Q: What chemical problem does this site pose?

A: The target, a winged helix-turn-helix transcriptional regulator from Eubacteriales, presents a mostly helical surface where tryptophans and methionines lie among acidic and basic side chains. A binder has to cover the greasy parts while accommodating both kinds of charge. All structures and binding outcomes here are computed, not measured.

Q: The target sequence is: MMMNGHGLDISVEAYREAAKELDRVWSRLSRACGLSEGEYWALVMIREGCTTQTEISEQLSMNKQTVHSALKQLIRRGIVRLETQPGNLRVKEIVLTEAGESFTEKYVDTMMDIEERVWNELTKAERREMIRASQKYNRLLKKALEQYFES

The starting minibinder is: MLRAIYERLLAAYERFEAAGGTSPEDQQALISAALDAADLYIEIIKEQGVKSKQGYRAIAQAFYYRRKLLAGEGVERIADSLLLIYEALLE

Structure prediction before any mutation:
């Protein structure tokens, strides 16, 4: 990085490196709780109310086989179980176990609260610009790629 | 639909603040508007594509907001965050 009195690298490479660093920060969470990334996000969806593998697959746009594997690991670890519902014996719903409730409080709820706190340590102007610039870049890139593939 | 949900949320937010944050009726209107905004935002995220670490975080955040709103927790702060998101979507 050149620090020629301006102090800021504005290249797309610098942006990509910042994004990679953020990914590494979040990856530490999944490793700390002993879950793969897919297992972690599936658990988050279960915490937020998903009760079927199809729902999890749809909400996360995640391959059904990946969701199935994640669910098997969550069951093996005693975090969730499958429960047949009265009046619909063909449908099994995913339910957090008592141990799973404690696990999700520690590794899901707490981390969401921490992220919200950190987000609010930013000024409103900073939050606005981060959201605005990110959404704009994504729109411009999507439009450019669509035009490229249509030509 | 996007602008209508934004305008309803903004109006509810401004009314809640103007009353000093002490009106139960205004609080309920704000919760209702914020829930509708969170629900539409979840659908927008799904249409844009979730298959990325950023997408997973975005949809998880939206569901987290929904759950907190249903519990009556952090309503003003969450509404403010949703307003910022919608300002960018409408740009």
């Amino acid at each position: 990085m050149m620090m020629n009195g301006h102090g800021l690298d504005i290249s797309v490479e610098a942006y990509r490196e910042a994004a990679k660093e953020l990914d590494r920060v979040w990856s530490r969470l999944s490793r700390a709780c002993g879950l793969s990334e897919g297992e972690y996000w599936a658990l988050v969806m279960i915490r937020e109310g998903c009760t079927t593998q199809t729902e999890i697959s749809e909400q996360l746009s995640m391959n059904k086989q990946t969701v199935h594997s994640a669910l098997k690991q969550l069951i093996r670890r005693g975090i969730v179980r499958l429960e047949t519902q009265p009046g619909n014996l063909r449908v099994k719903e995913i339910v957090l176990t008592e141990a799973g409730e404690s696990f999700t409080e520690k590794y899901v709820d707490t981390m969401m609260d921490i992220e919200e706190r950190v987000w609010n340590e930013l000024t409103k102007a900073e939050r606005r610009e981060m959201i605005r610039a990110s959404q704009k870049y994504n729109r411009l890139l999507k439009k450019a790629l669509e035009q490229y593939f249509e030509s | 639909m996007l602008r209508a949900i934004y305008e309803r949320l903004l109006a509810a937010y401004e009314r809640f603040e103007a009353a000093g944050g002490t009106s139960p009726e205004d609080q309920q209107a704000l919760i209702s508007a914020a829930l509708d905004a969170a629900d539409l935002y979840i659908e927008i995220i799904k249409e844009q594509g979730v298959k990325s670490k950023q997408g997973y975080r975005a949809i998880a955040q939206a569901f987290y907001y929904r759950r907190k709103l249903l519990a009556g927790e952090g309503v003003e702060r969450i509404a403010d965050s949703l307003l910022l998101i919608y300002e960018a979507l409408l740009e």

Each mutant swaps binder residues in the template, the best design so far. Arg77 rests against target Asn120. If arginine 77 to isoleucine were built, would it beat the template?

A: Probably not; it is predicted to fall short. Ile77 only grazes target Glu116 and Asn120, perhaps being too short and nonpolar for this spot.

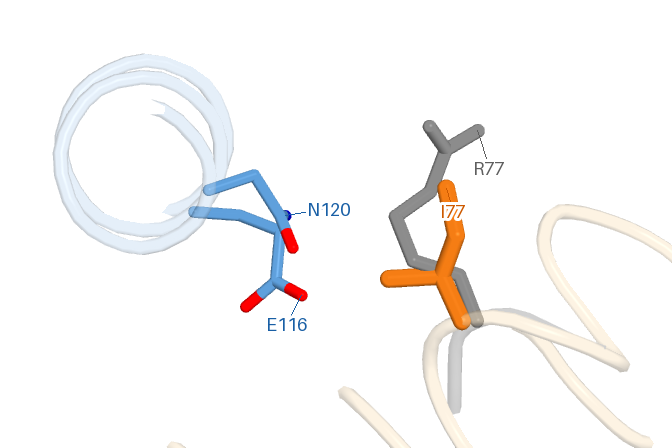
Arginine 77 to isoleucine near target Glu116 and Asn120, with the old side chain gray, the new orange and target residues blue. The close-ups each come from a single predicted structure, whose polar contacts are dashed; the discussion ignores those that don't recur across predictions.

Q: Gln61 has no steady target contact. Does glutamine 61 to arginine outperform the template?

A: No, predicted performance is on par. Arg61 forms salt bridges with target Glu115 and Glu116 and a hydrogen bond to the Met112 backbone. Shedding water from those charges may cancel the benefit.

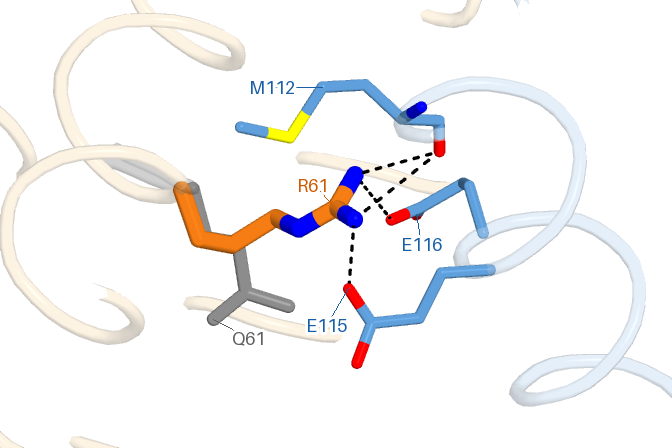
Glutamine 61 to arginine, with target Met112, Glu115 and Glu116.

Q: Tyr64 touches target Met112 and hydrogen-bonds to Asp113. Should tyrosine 64 to tryptophan, together with glutamine 61 to arginine, count as a gain?

A: Yes, it gains predicted binding and becomes the template. Trp64 lies against target Glu48, Met112 and Glu116, while Arg61 forms the same bridges. Since Arg61 alone is neutral, the larger ring probably helps, by itself or in partnership with it.

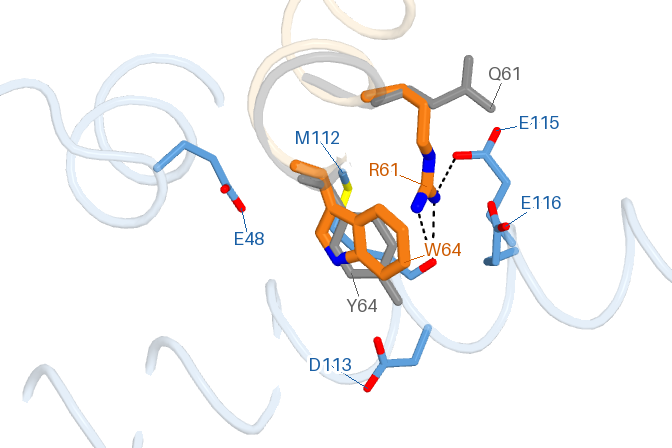
Tyrosine 64 to tryptophan and glutamine 61 to arginine, with target Glu48, Met112, Asp113, Glu115 and Glu116.

Q: Ile42 grazes target Gln59, Glu87 pairs with Arg128, and Ala88 sits against Ile131. Would isoleucine 42 to valine, glutamate 87 to lysine and alanine 88 to arginine beat the template?

A: Probably not; the prediction falls far short. Val42 changes little, Lys87 loses the bridge, and Arg88 only brushes target Gln135. Positive charges likely suit this basic stretch poorly, though no swap is isolated.

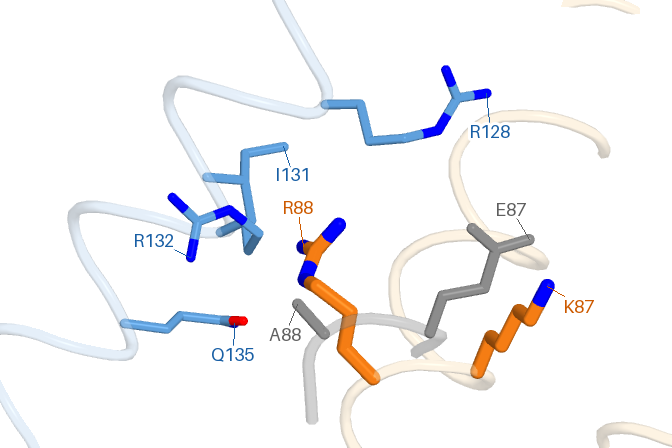
Alanine 88 to arginine and glutamate 87 to lysine, with target Arg128, Ile131, Arg132 and Gln135.

Q: Lys46 hydrogen-bonds to target Gln59; Leu89 touches Gln135 and makes a backbone hydrogen bond with it. Do lysine 46 to glutamate and leucine 89 to alanine outperform the template?

A: No, they underperform badly in the prediction. Both hydrogen bonds disappear, leaving only glancing contact. Either loss could be responsible.

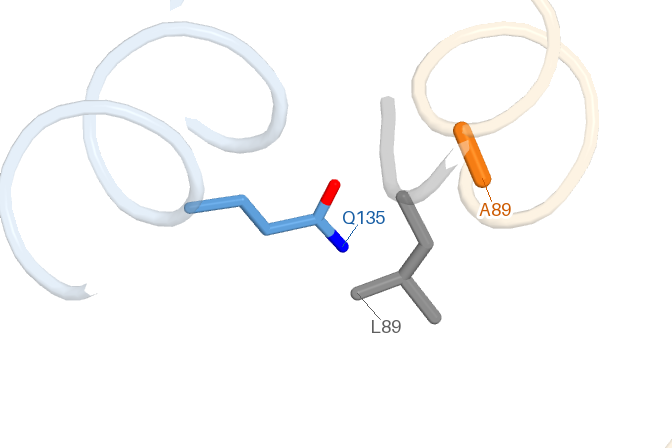
Leucine 89 to alanine, with target Gln135.

Q: Is alanine 88 to aspartate, at the contact with target Ile131, a gain?

A: No, it loses a great deal of predicted binding. Asp88 touches target Ile131 and Gln135 but forms no salt bridge, and Leu89 loses its backbone bond. Pressing a charge against isoleucine is probably costly.

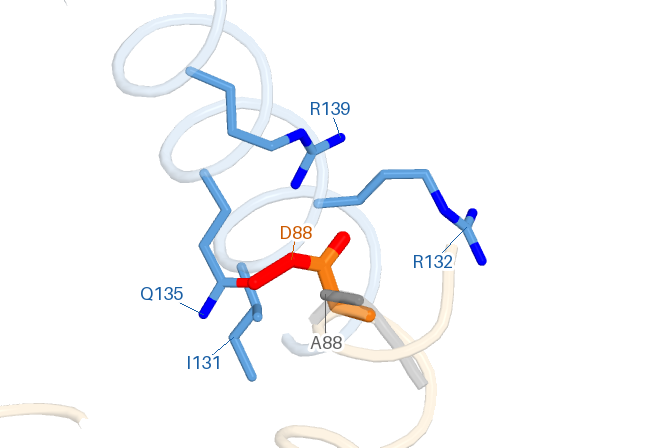
Alanine 88 to aspartate, with target Ile131, Arg132, Gln135 and Arg139.

Q: Ser81 makes no lasting target contact. Would serine 81 to asparagine beat the template?

A: Most likely, yes; predicted binding improves, and this becomes the template. Asn81 hydrogen-bonds to target Trp119, Asn120 and Arg127. Its amide, both donor and acceptor, apparently reaches partners that serine cannot.

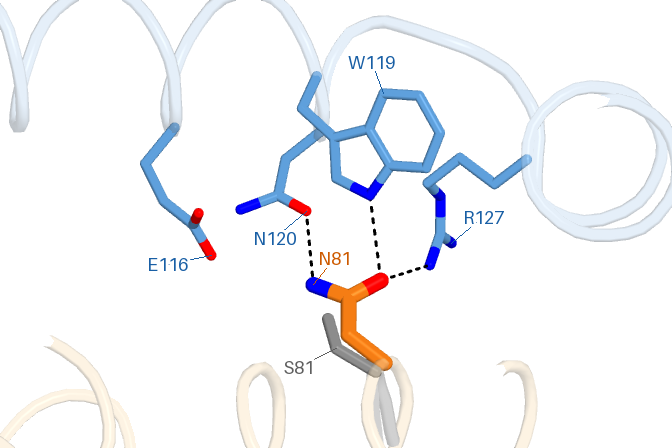
Serine 81 to asparagine, with target Glu116, Trp119, Asn120 and Arg127.

Q: Ile85 grazes target Ile131 and Gln135, Ala88 touches both and Arg132, and Leu89 bonds to Gln135. Do isoleucine 85 to arginine, alanine 88 to isoleucine and leucine 89 to phenylalanine outperform the template?

A: No, they are predicted to underperform. Arg85 and Ile88 meet target Ile131, but Phe89 has no steady contact. The combined bulk may dislodge the end of the binder's helix.

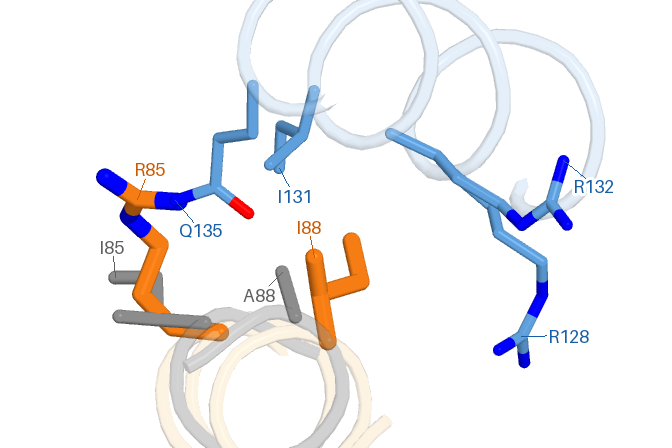
Alanine 88 to isoleucine and isoleucine 85 to arginine, with target Arg128, Ile131, Arg132 and Gln135.

Q: Lys53 touches target Asp23 and pairs with Glu37; Tyr56 covers Trp41, Leu60 and Met62; Asp80 bridges Lys124 and Arg127. Are lysine 53 to glutamine, tyrosine 56 to lysine and aspartate 80 to glutamate a gain?

A: Yes, predicted binding rises, and all three enter the template. Gln53 hydrogen-bonds to target Glu37 and Trp41. Lys56 keeps the tyrosine's partners, presumably through its hydrocarbon stem, and the longer Glu80 retains both bridges while nestling against Lys124. The credit cannot be divided.

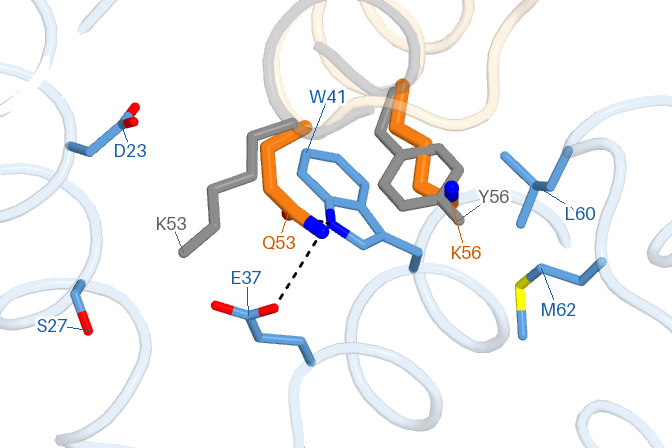
Tyrosine 56 to lysine and lysine 53 to glutamine, with target Asp23, Ser27, Glu37, Trp41, Leu60 and Met62.

Q: Asn81 now hydrogen-bonds to target Glu116, Asn120 and Arg127, and Leu89 leans on Gln135. Would asparagine 81 to leucine with leucine 89 to isoleucine beat the template?

A: Probably not; it is expected to fall far short. Leu81 touches target Trp119 but cannot replace those hydrogen bonds, a plausible cause. Ile89 keeps only its backbone bond and may contribute to the loss.

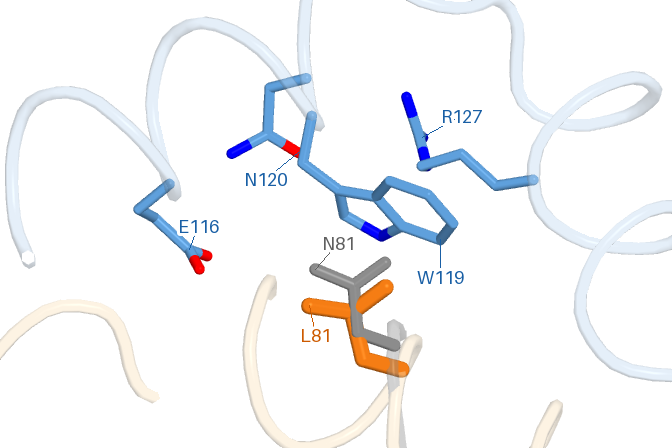
Asparagine 81 to leucine, with target Glu116, Trp119, Asn120 and Arg127.

Q: At that same hydrogen-bonding position, does asparagine 81 to glutamate outperform the template?

A: No, it underperforms in the model. Glu81 bonds to target Trp119 and pairs with Arg127, but its links to Glu116 and Asn120 are gone, and Tyr65 also loses Glu116. A neutral amide seems better suited to sitting between opposite charges.

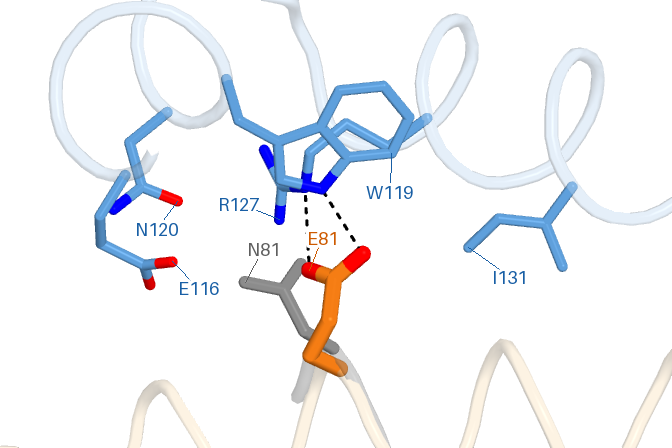
Asparagine 81 to glutamate, with target Glu116, Trp119, Asn120, Arg127 and Ile131.

Q: Arg67 pairs with target Glu48, close to the like-charged Arg47; Ala88 touches Ile131 and Gln135. Are arginine 67 to glutamine and alanine 88 to isoleucine a gain?

A: No, predicted binding drops sharply. Gln67 trades the salt bridge for a hydrogen bond to the target's Glu48 backbone, and Ile88 touches Ile131 and Arg132. Lost charge pairing, added bulk or both may be at fault.

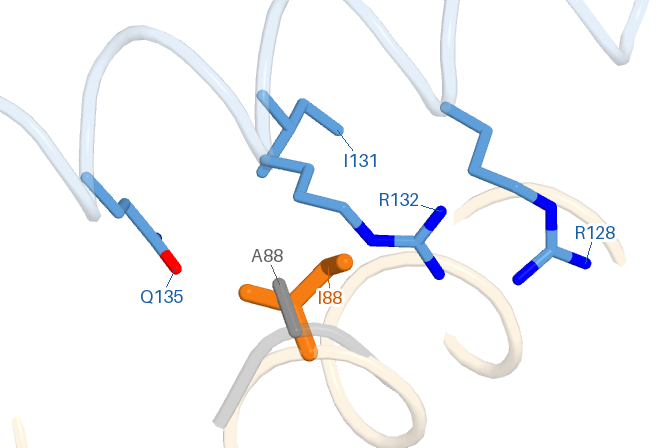
Alanine 88 to isoleucine, with target Arg128, Ile131, Arg132 and Gln135.

Q: Phe63 lies against target Met45, Glu48 and Gln59. Would phenylalanine 63 to arginine beat the template?

A: Probably not; they are predicted to be even, so Phe63 stays. Arg63 keeps those partners and hydrogen-bonds to target Gln59 and the Glu48 backbone, but Lys46 loses Gln59. The changes may balance out.

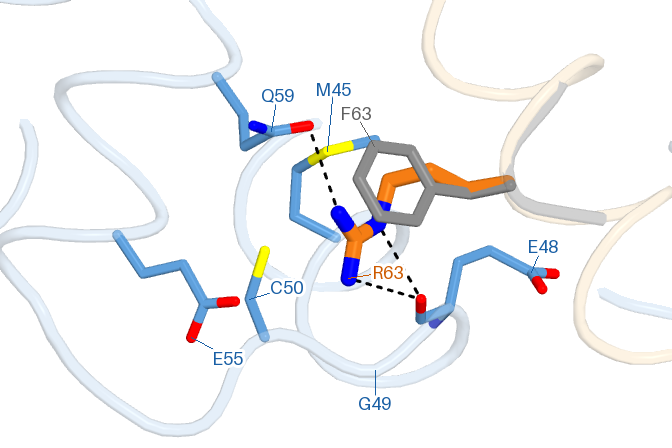
Phenylalanine 63 to arginine, with target Met45, Glu48 and Gln59.

Q: Arg57 pairs with target Asp23 and rests on Trp26 and Trp41; Glu91 pairs with Arg132. Do arginine 57 to tyrosine and glutamate 91 to histidine outperform the template?

A: No, the prediction has them underperforming. Tyr57 keeps both target tryptophans and His91 hydrogen-bonds to Arg132, but both salt bridges vanish. Either swap could account for the decline.

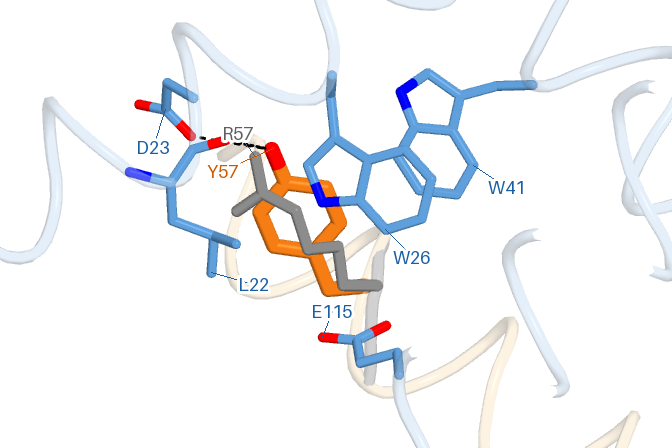
Arginine 57 to tyrosine, with target Asp23, Trp26 and Trp41.

Q: Should arginine 67 to tyrosine, at the bridge to target Glu48, count as a gain?

A: No, the predicted loss is large. Tyr67 scarcely reaches target Glu48 and Asp109. As the glutamine mutant also lacks this bridge, the pairing probably outweighs any repulsion from Arg47.

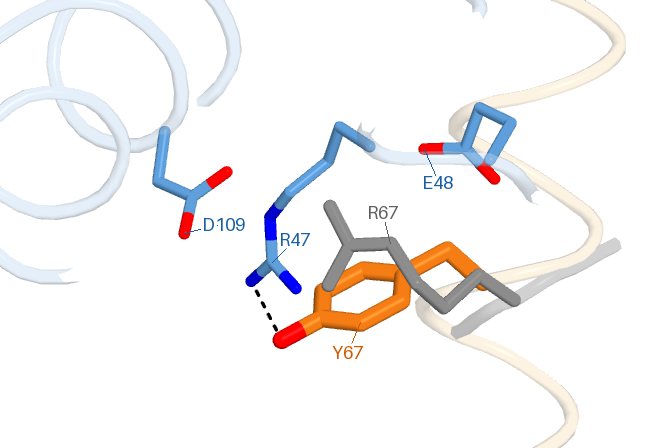
Arginine 67 to tyrosine, with target Arg47, Glu48 and Asp109.

Q: Ile42 brushes target Gln59, Tyr65 hydrogen-bonds to Glu116, and Glu80 bridges Lys124 and Arg127. Would isoleucine 42 to alanine, tyrosine 65 to lysine and glutamate 80 to arginine beat the template?

A: Probably not; it is predicted to be much weaker. None of the new residues holds a target contact. Arg80 is likely repelled by the basic pair, though the other swaps may matter too.

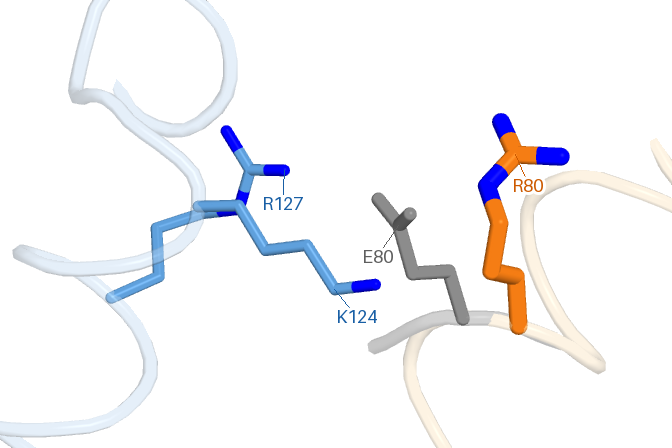
Glutamate 80 to arginine, with target Lys124 and Arg127.

Q: Does arginine 57 to glutamine, beside target Asp23, Trp26 and Trp41, outperform the template?

A: No, computed performance is on par, and Arg57 stays. Gln57 still lies on both tryptophans, suggesting that the Asp23 bridge is dispensable.

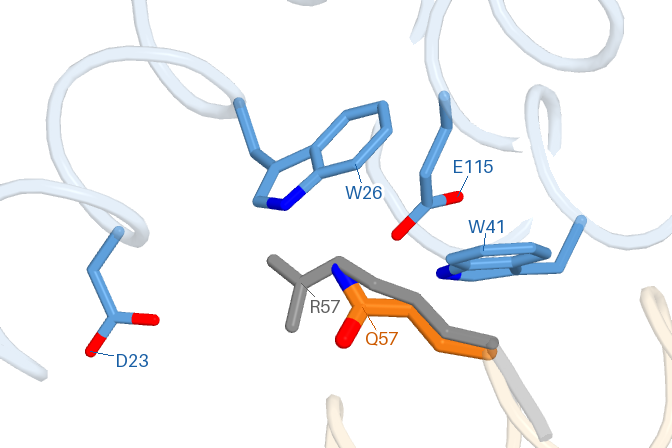
Arginine 57 to glutamine, with target Asp23, Trp26 and Trp41.

Q: Lys56 covers target Trp41, Leu60 and Met62; Arg61 engages Met112, Glu115 and Glu116; Arg77 touches Asn120, near Arg127. Are lysine 56 to isoleucine, arginine 61 to leucine and arginine 77 to histidine a gain?

A: No, they lose predicted binding. His77 keeps target Asn120, but Ile56 retains only Trp41, and Leu61 gives up its polar bonds. Shorter reach and lost charge are plausible causes.

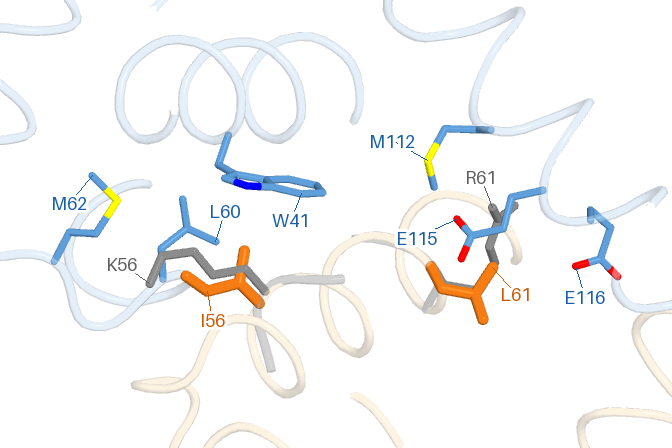
Arginine 61 to leucine and lysine 56 to isoleucine, with target Trp41, Leu60, Met62, Met112, Glu115 and Glu116.

Q: Which design is best overall?

A: The template carrying Gln53, Lys56, Arg61, Trp64, Glu80 and Asn81. It is predicted to bind far better than the start, with a confidently modelled interface.

Its sequence is: MLRAIYERLLAAYERFEAAGGTSPEDQQALISAALDAADLYIEIIKEQGVKSQQGKRAIARAFWYRRKLLAGEGVERIAENLLLIYEALLE

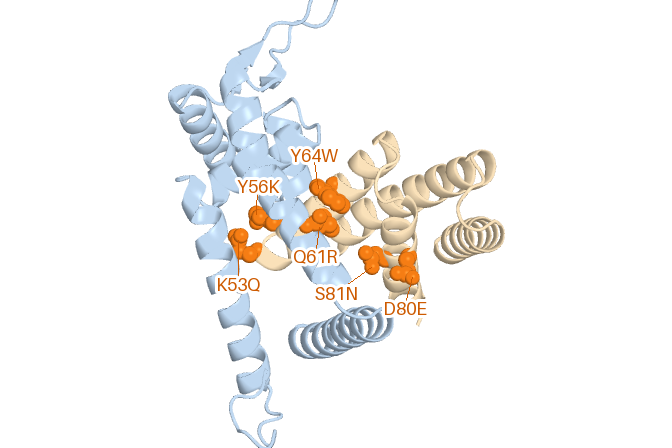
The final complex, with the target pale blue, the binder pale orange and changed side chains as orange spheres.

Q: What does this target want from a binder?

A: On the binder's third helix, the predictions favor tryptophan at 64 over target Met112, with Arg61 alongside, and arginine at 67 facing Glu48. Polar Gln53 and long side chains at 56 and 57 surround target Trp41. Positions 57 and 63 tolerate some change.

On the fourth helix, they favor asparagine at 81 amid the target's mixed polar groups, arginine over isoleucine at 77, and small, uncharged alanine at 88 against Ile131, with Leu89 beside Gln135. Acids at 80, 87 and 91 match target Lys124, Arg127, Arg128 and Arg132, though that evidence comes from combined swaps.

They disfavor removing the charge at 67, adding one at 81 or 88, and, less certainly, crowding the helix end or placing positive residues against the basic stretch. An extra salt bridge does not by itself guarantee better predicted binding.